Biochemist: The target is a DUF2513 domain-containing protein from Bacillus: MELKHDCIRDLLLALEKNLGLYRALKKSEILEMESLKKYSLEDIVYTISKLKEAGYIKAKFYLGGEFLVSEITYDGHQFLDNVRDPEVWAMTKTSASKVGGASLNILKEIALTYVKQKLGLS

The starting nanobody, numbered sequentially, is: QVQLQESGGGLVQAGGSLRLSCAASGSISNLWAMGWYRQAPGKLRELVAAILSSGRTLYADSVKGRFTISRDNAKNTVYLQMNSLKAEDTAVYYCNAIEVVGLSSVRYWGQGTQVTVSS

Predicted starting complex, target first:
Amino acid sequence: MELKHDCIRDLLLALEKNLGLYRALKKSEILEMESLKKYSLEDIVYTISKLKEAGYIKAKFYLGGEFLVSEITYDGHQFLDNVRDPEVWAMTKTSASKVGGASLNILKEIALTYVKQKLGLS
Amino acid sequence: QVQLQESGGGLVQAGGSLRLSCAASGSISNLWAMGWYRQAPGKLRELVAAILSSGRTLYADSVKGRFTISRDNAKNTVYLQMNSLKAEDTAVYYCNAIEVVGLSSVRYWGQGTQVTVSS
Repeated sequence: MELKHDCIRDLLLALEKNLGLYRALKKSEILEMESLKKYSLEDIVYTISKLKEAGYIKAKFYLGGEFLVSEITYDGHQFLDNVRDPEVWAMTKTSASKVGGASLNILKEIALTYVKQKLGLS
Repeated sequence: QVQLQESGGGLVQAGGSLRLSCAASGSISNLWAMGWYRQAPGKLRELVAAILSSGRTLYADSVKGRFTISRDNAKNTVYLQMNSLKAEDTAVYYCNAIEVVGLSSVRYWGQGTQVTVSS
């Protein structure tokens, strides 16, 4: 199963916008979000599973294929903030594709490099 | 549209301290980054310190351990605490903000505030 880079960023942006007072979003709510309709169920579930594994979100999976997402963690907000700028994100994706299958750790390192370049650190 | 108002520049002796302030106003909900740049006569403008919307801070190597950037979200104000000032820190200091707009970003600049470090 391939980790789709744009699904990572789009999912985190959608979670940031929609996580609220009650803090949890269930599978059906996530699948109905307009920004995520271009992704298959399999892509969304895989991306959530990898974001949870990396410690960027808190989520629970249940028997029968249900899941809840309850929060973006501190580390998840730091990652999202690095890739929020569209120019940084474009350069991150381009570099990640050259190294052959970017884990979230690799994306984090690449994104921080381009954040520094955008701000004027070498 | 974002407006940046700097304050706190001036003349200070080497080894002294100074605190710069940058108040942001206008359409500030989509600011991704704020920070301080400086330009000495005859030199290129360089980053001093930045703070991202997440609170992450970044510093130029030349100021690490001496300068601290911070943010007061209630006042939409970013501060630069400058300690152990050296003659090499003499420059015009500019506040900068970056707004993410759709598929691009827009930079805003303050008018600059002079910092002069005397021996």

Structural biologist: Every structure and outcome here comes from computational prediction, with nothing measured in a lab.

Biochemist: The first trial is R56Y/L58Y, in the binder's CDR2. What happens?

Structural biologist: It is predicted to be harmless. Y56 packs on target Q78, losing arginine's hydrogen bond there and its contact with L112. Y58 keeps target L121, adds V115, K116 and L119, and hydrogen-bonds to N82. Gains and losses may cancel, and the parent sequence stays.

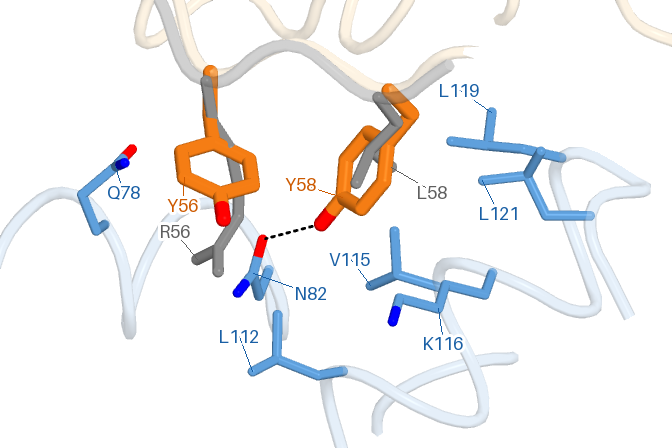
R56Y/L58Y near target Q78, N82 and L121, with old side chains gray, new ones orange and target residues blue. Throughout, dashed lines are the polar contacts of just the one model drawn; some don't hold up in repeat predictions, and the text doesn't count them.

Biochemist: What about R56V with L103Y, in CDR3?

Structural biologist: Predicted affinity is essentially unchanged. V56 only packs on target Q78, while Y103, like the leucine, merely grazes P86. The arginine's hydrogen bond seems dispensable, but neither replacement is kept.

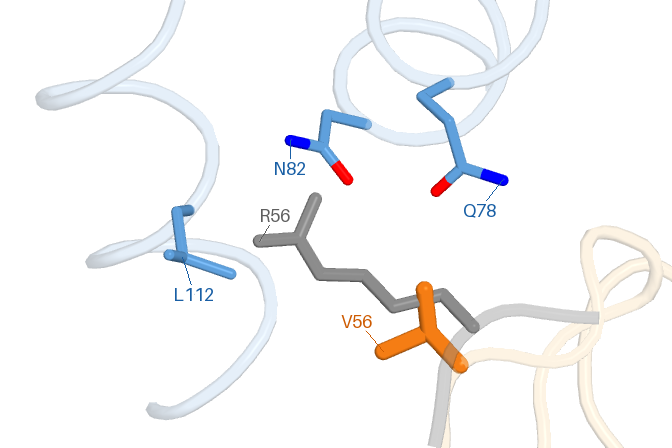
R56V beside target Q78, N82 and L112.

Biochemist: And A33M/V100R/L103I, spanning CDR1 and CDR3?

Structural biologist: That is computed to be strongly unfavorable. No reliable complex emerges, so contacts cannot identify a cause. Binder A33 lay near target L119 and V100 rested on P86; added bulk or charge might fit poorly there.

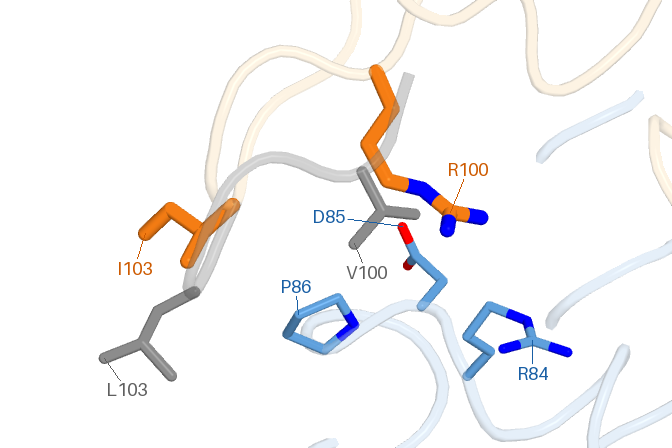
V100R/L103I with target R84, D85 and P86.

Biochemist: How does S54Y/V100Y fare?

Structural biologist: Predicted affinity decreases. Y54 reaches target H77 and makes backbone hydrogen bonds, but serine's side-chain bond to D81 disappears. Y100 hydrogen-bonds to target D85, while binder S105 loses that partner and R56 loses its bond to Q78. The rings may displace useful interactions.

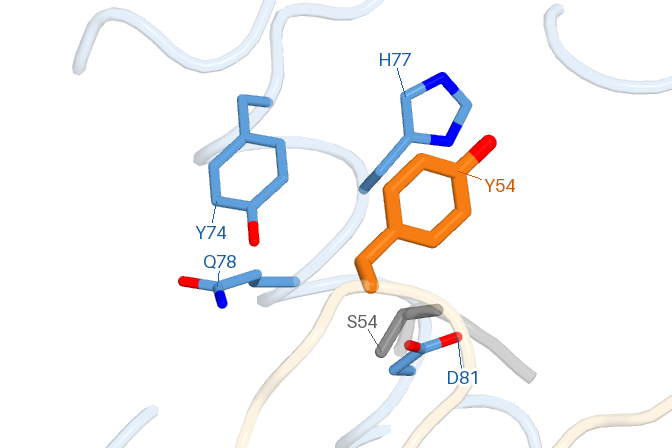
S54Y among target Y74, H77, Q78 and D81.

Biochemist: What does R56K/S105L do?

Structural biologist: It is predicted to be very harmful, leaving the binder's placement uncertain. S105, in CDR3, hydrogen-bonded to target D85 and K118, which a leucine side chain cannot do. Since position 56 has tolerated larger changes in chemistry, I suspect S105L.

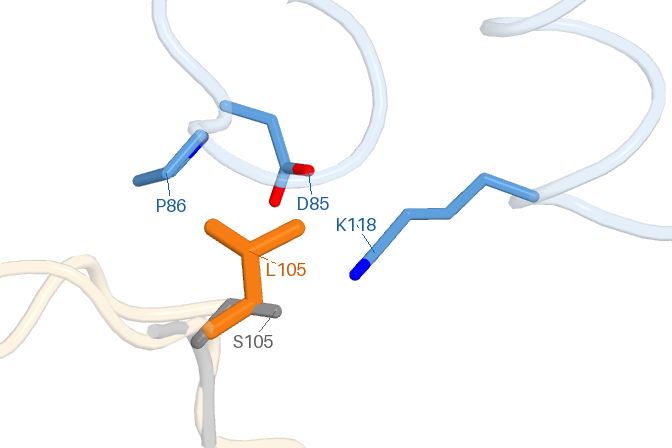
S105L laid onto the earlier design's pose, near target D85, P86 and K118.

Biochemist: And Y59F/S105H?

Structural biologist: Predicted affinity again decreases sharply, without a trustworthy pose. Binder Y59 only brushed target L121, so the likelier cause is histidine, polar but perhaps too large for serine's place by D85 and K118. Neither replacement is isolated, though.

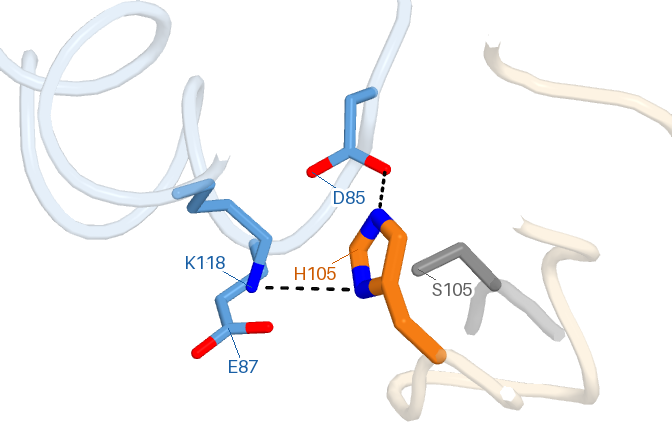
S105H near target D85, E87 and K118.

Biochemist: Next is S54G/R56S/L103F.

Structural biologist: This is predicted to be helpful, and becomes the parent sequence. S56 gives up target Q78 and L112 to hydrogen-bond with D81 through both side chain and backbone. The backbones of binder G54 and G55 also bond to D81, and S53 now bonds to target R84. F103 hardly touches the target. Small residues plausibly let CDR2 close around the aspartate, although the credit is shared.

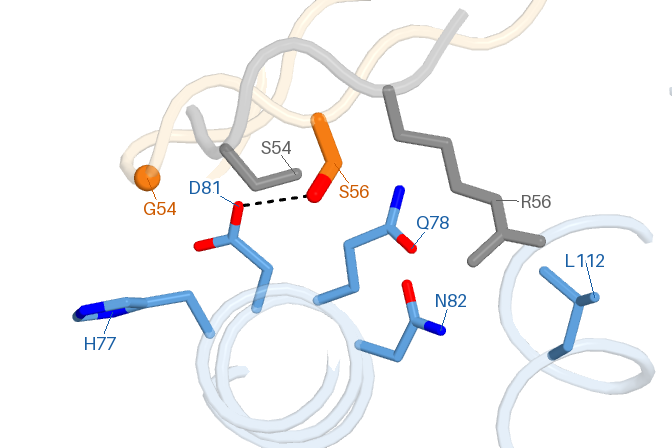
S54G/R56S with target Q78, D81 and L112.

Biochemist: On that parent sequence, what about S53R with I98N, in CDR3?

Structural biologist: The pair is computed to be neutral, and is not kept. R53 gains a salt bridge to target E16, but trades serine's hydrogen bond to R84 for a close approach of like charges. N98 loses isoleucine's packing on target K118. The salt bridge may offset these costs.

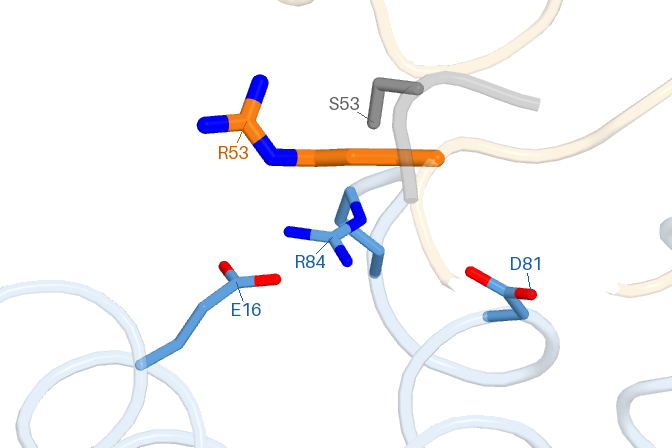
S53R with target E16, D81 and R84.

Biochemist: And S53R paired with G102F, also in CDR3?

Structural biologist: That is computed to be unfavorable. R53 again crowds target R84, now without the E16 salt bridge, and F102 only skims P86. Uncompensated repulsion could explain it, as could losing a flexible glycine.

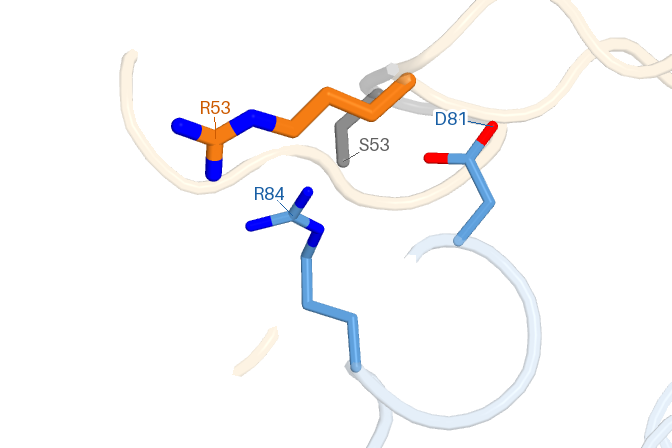
S53R beside target D81 and R84.

Biochemist: What follows from S29D/W32Y/S56R, in CDR1 and CDR2?

Structural biologist: A large decrease in predicted affinity. D29, like the serine, makes no lasting contact. Y32 keeps tryptophan's contacts with target D81, R84 and D85 but loses V115 and K118. R56 returns to target Q78 and L112, giving up serine's side-chain bond to D81. Either loss could matter.

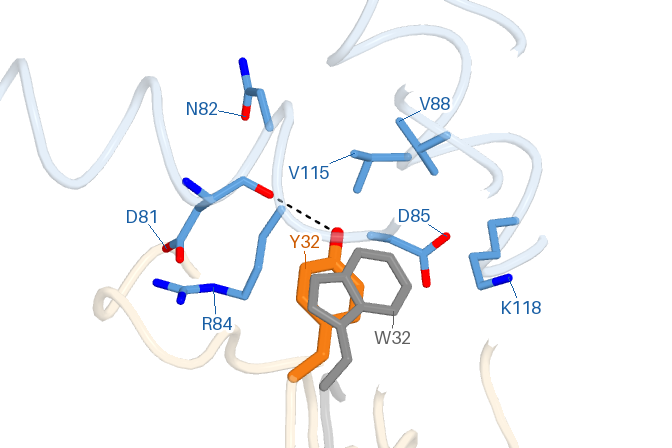
W32Y near target D81, R84, D85, V115 and K118.

Biochemist: How about A50F/S53K/S56L, all in CDR2?

Structural biologist: It is predicted to be severely harmful. F50 gains packing on target L119, but K53 puts positive charge beside R84 where serine hydrogen-bonded, and L56 loses both bonds to D81. Extra hydrophobic contact apparently cannot make up for those polar ones.

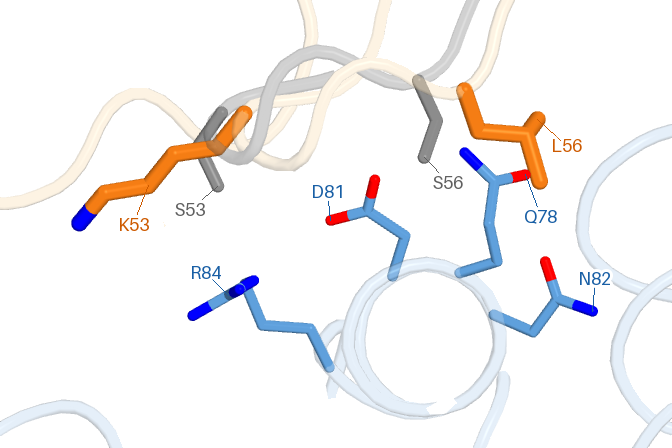
S53K/S56L with target Q78, D81 and R84.

Biochemist: What does W32Y/V100L give?

Structural biologist: Predicted affinity increases, making this the new parent sequence. Y32 packs on target D85 and K118, a narrower footprint than tryptophan's. L100 shifts from target P86 to D85, and binder F103 settles onto P86, whose ring suits an aromatic partner. Several contacts vanish, including binder S105's bond to D85, so the contacts only partly explain the gain. It does make S56R more suspect in the earlier W32Y trial.

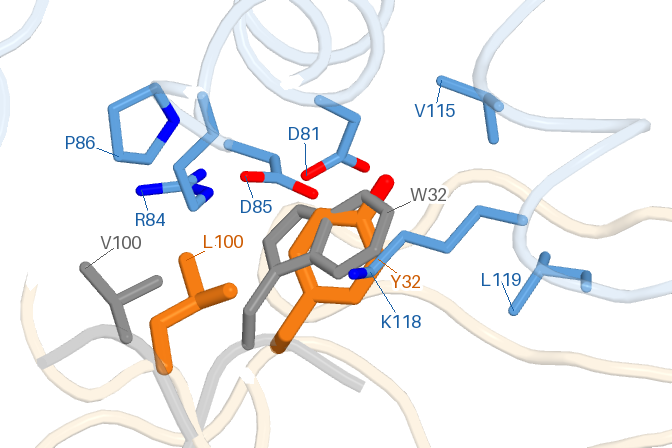
W32Y/V100L around target D85, P86 and K118.

Biochemist: From there, Y32H/F103W?

Structural biologist: It is computed to be unfavorable. H32 packs on target R84 instead of D85 and K118, while W103 keeps P86. The smaller, more polar histidine may cover that surface less well.

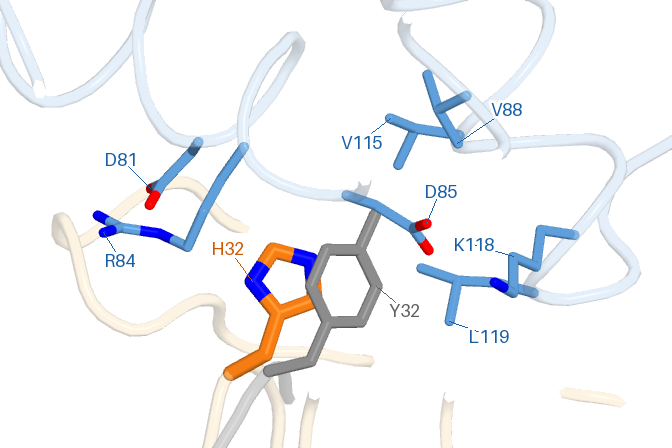
Y32H with target R84, D85 and K118.

Biochemist: And G54A/S56N/I98V?

Structural biologist: Predicted affinity decreases steeply. A54 keeps its backbone bond to target D81 and touches H77, but N56 turns to Q78 and N82, and binder G55 also lets go of D81. V98 remains peripheral. Hydrogen bonds to neighboring residues seem a poor substitute for those to the aspartate.

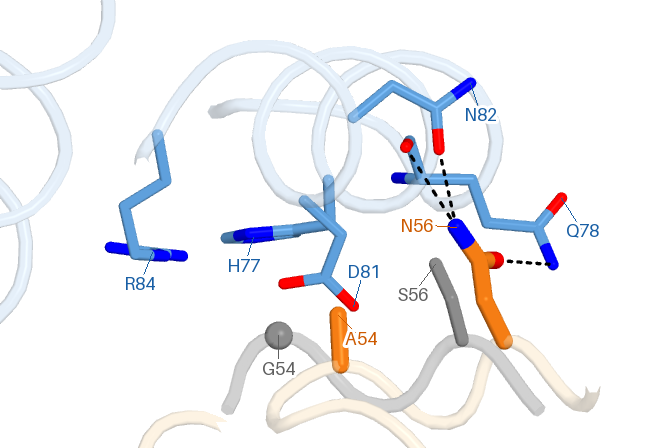
G54A/S56N near target H77, Q78, D81 and N82.

Biochemist: What about S53N/S56V?

Structural biologist: The pair is predicted to be very harmful. N53 loses the hydrogen bond to target R84. V56 keeps the backbone bond to D81 but has no hydroxyl for the side-chain one. Valine was tolerated in place of arginine, but here it replaces a serine that appears to contribute more.

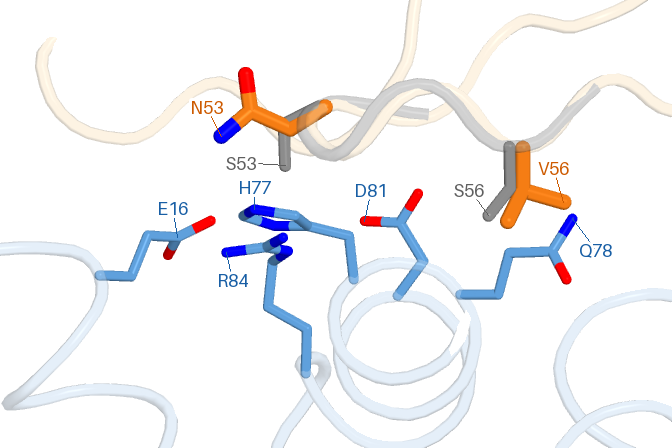
S53N/S56V with target Q78, D81 and R84.

Biochemist: How does A50I/S53F/I98Y compare?

Structural biologist: It is computed to be unfavorable. I50 and Y98 pack on target L119, and Y98 hydrogen-bonds to K118. However, binder S105 and Y32 lose their hold on that lysine, and F53 merely packs on target R84 where serine bonded. The added bulk may just displace existing partners.

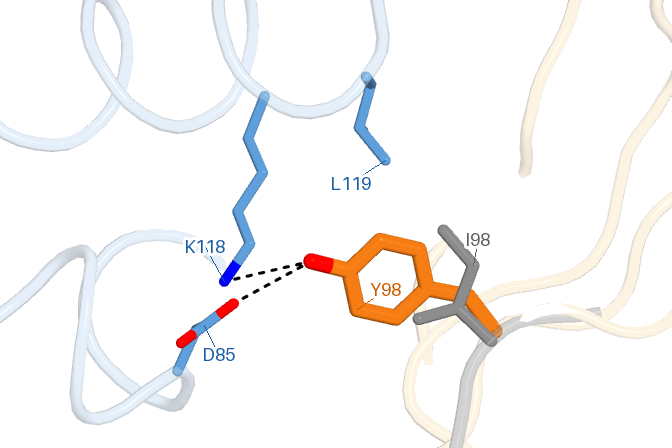
I98Y beside target D85, K118 and L119.

Biochemist: And Y59P/F103W?

Structural biologist: This is predicted to be harmless, and the parent sequence stands. P59 stays at the fringe by target L121, and W103 extends from P86 to E87 and A90 without evident benefit. That tolerance points to Y32H as the likelier problem when it accompanied F103W.

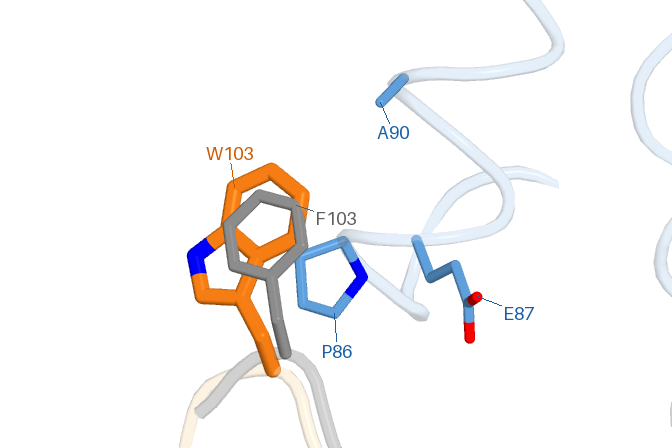
F103W with target P86, E87 and A90.

Biochemist: What about S29D/A33V, in CDR1?

Structural biologist: Predicted affinity holds about level, so neither is kept. D29 still has no steady partner. V33 packs on target L119, which alanine scarcely reached, while binder Y32 trades K118 for D81 and R84, perhaps an even exchange.

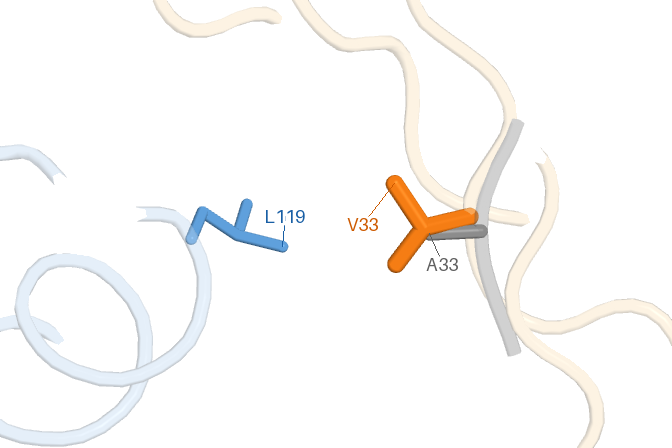
A33V beside target L119.

Biochemist: Which design is best overall, then?

Structural biologist: The one carrying W32Y/S54G/R56S/V100L/L103F, with a confidently modelled interface and predicted affinity far above the start: QVQLQESGGGLVQAGGSLRLSCAASGSISNLYAMGWYRQAPGKLRELVAAILSGGSTLYADSVKGRFTISRDNAKNTVYLQMNSLKAEDTAVYYCNAIELVGFSSVRYWGQGTQVTVSS

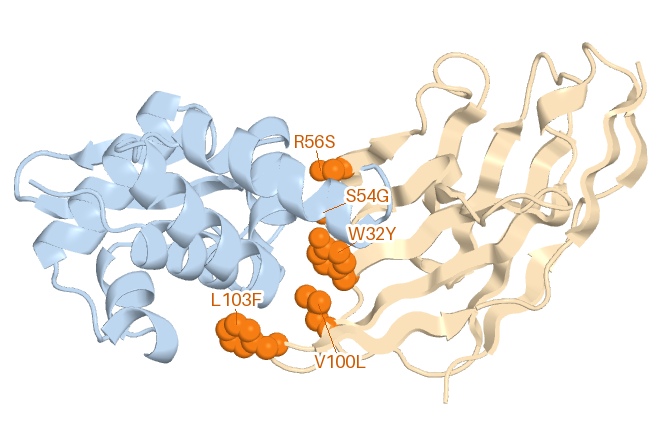
The whole final complex, target pale blue and binder pale orange, with side chains that differ from the start as orange spheres.

Biochemist: What does this target want from a binder?

Structural biologist: The predictions favor a compact CDR2 around target D81: glycines at 54 and 55 offering backbone hydrogen bonds, serine at 56 adding a hydroxyl, L52 packing alongside, and S53 bonding to target R84. They favor tyrosine at binder 32 and leucine at 100 against target D85, an aromatic at 103 on P86, and a small serine at 105 bonding to K118. Binder R107 bonds to that lysine's backbone, while framework Y37 and L47 cover target L119 and L121; those three were never varied.

Since replacements always came in groups, individual roles remain inferences. Still, the predictions argue against enlarging binder S56 or S105, histidine at 32, and uncompensated positive charge beside target R84. Extra packing on target L119 brings no computed gain in any combination tried, so preserving the close polar contacts looks more valuable than adding bulk.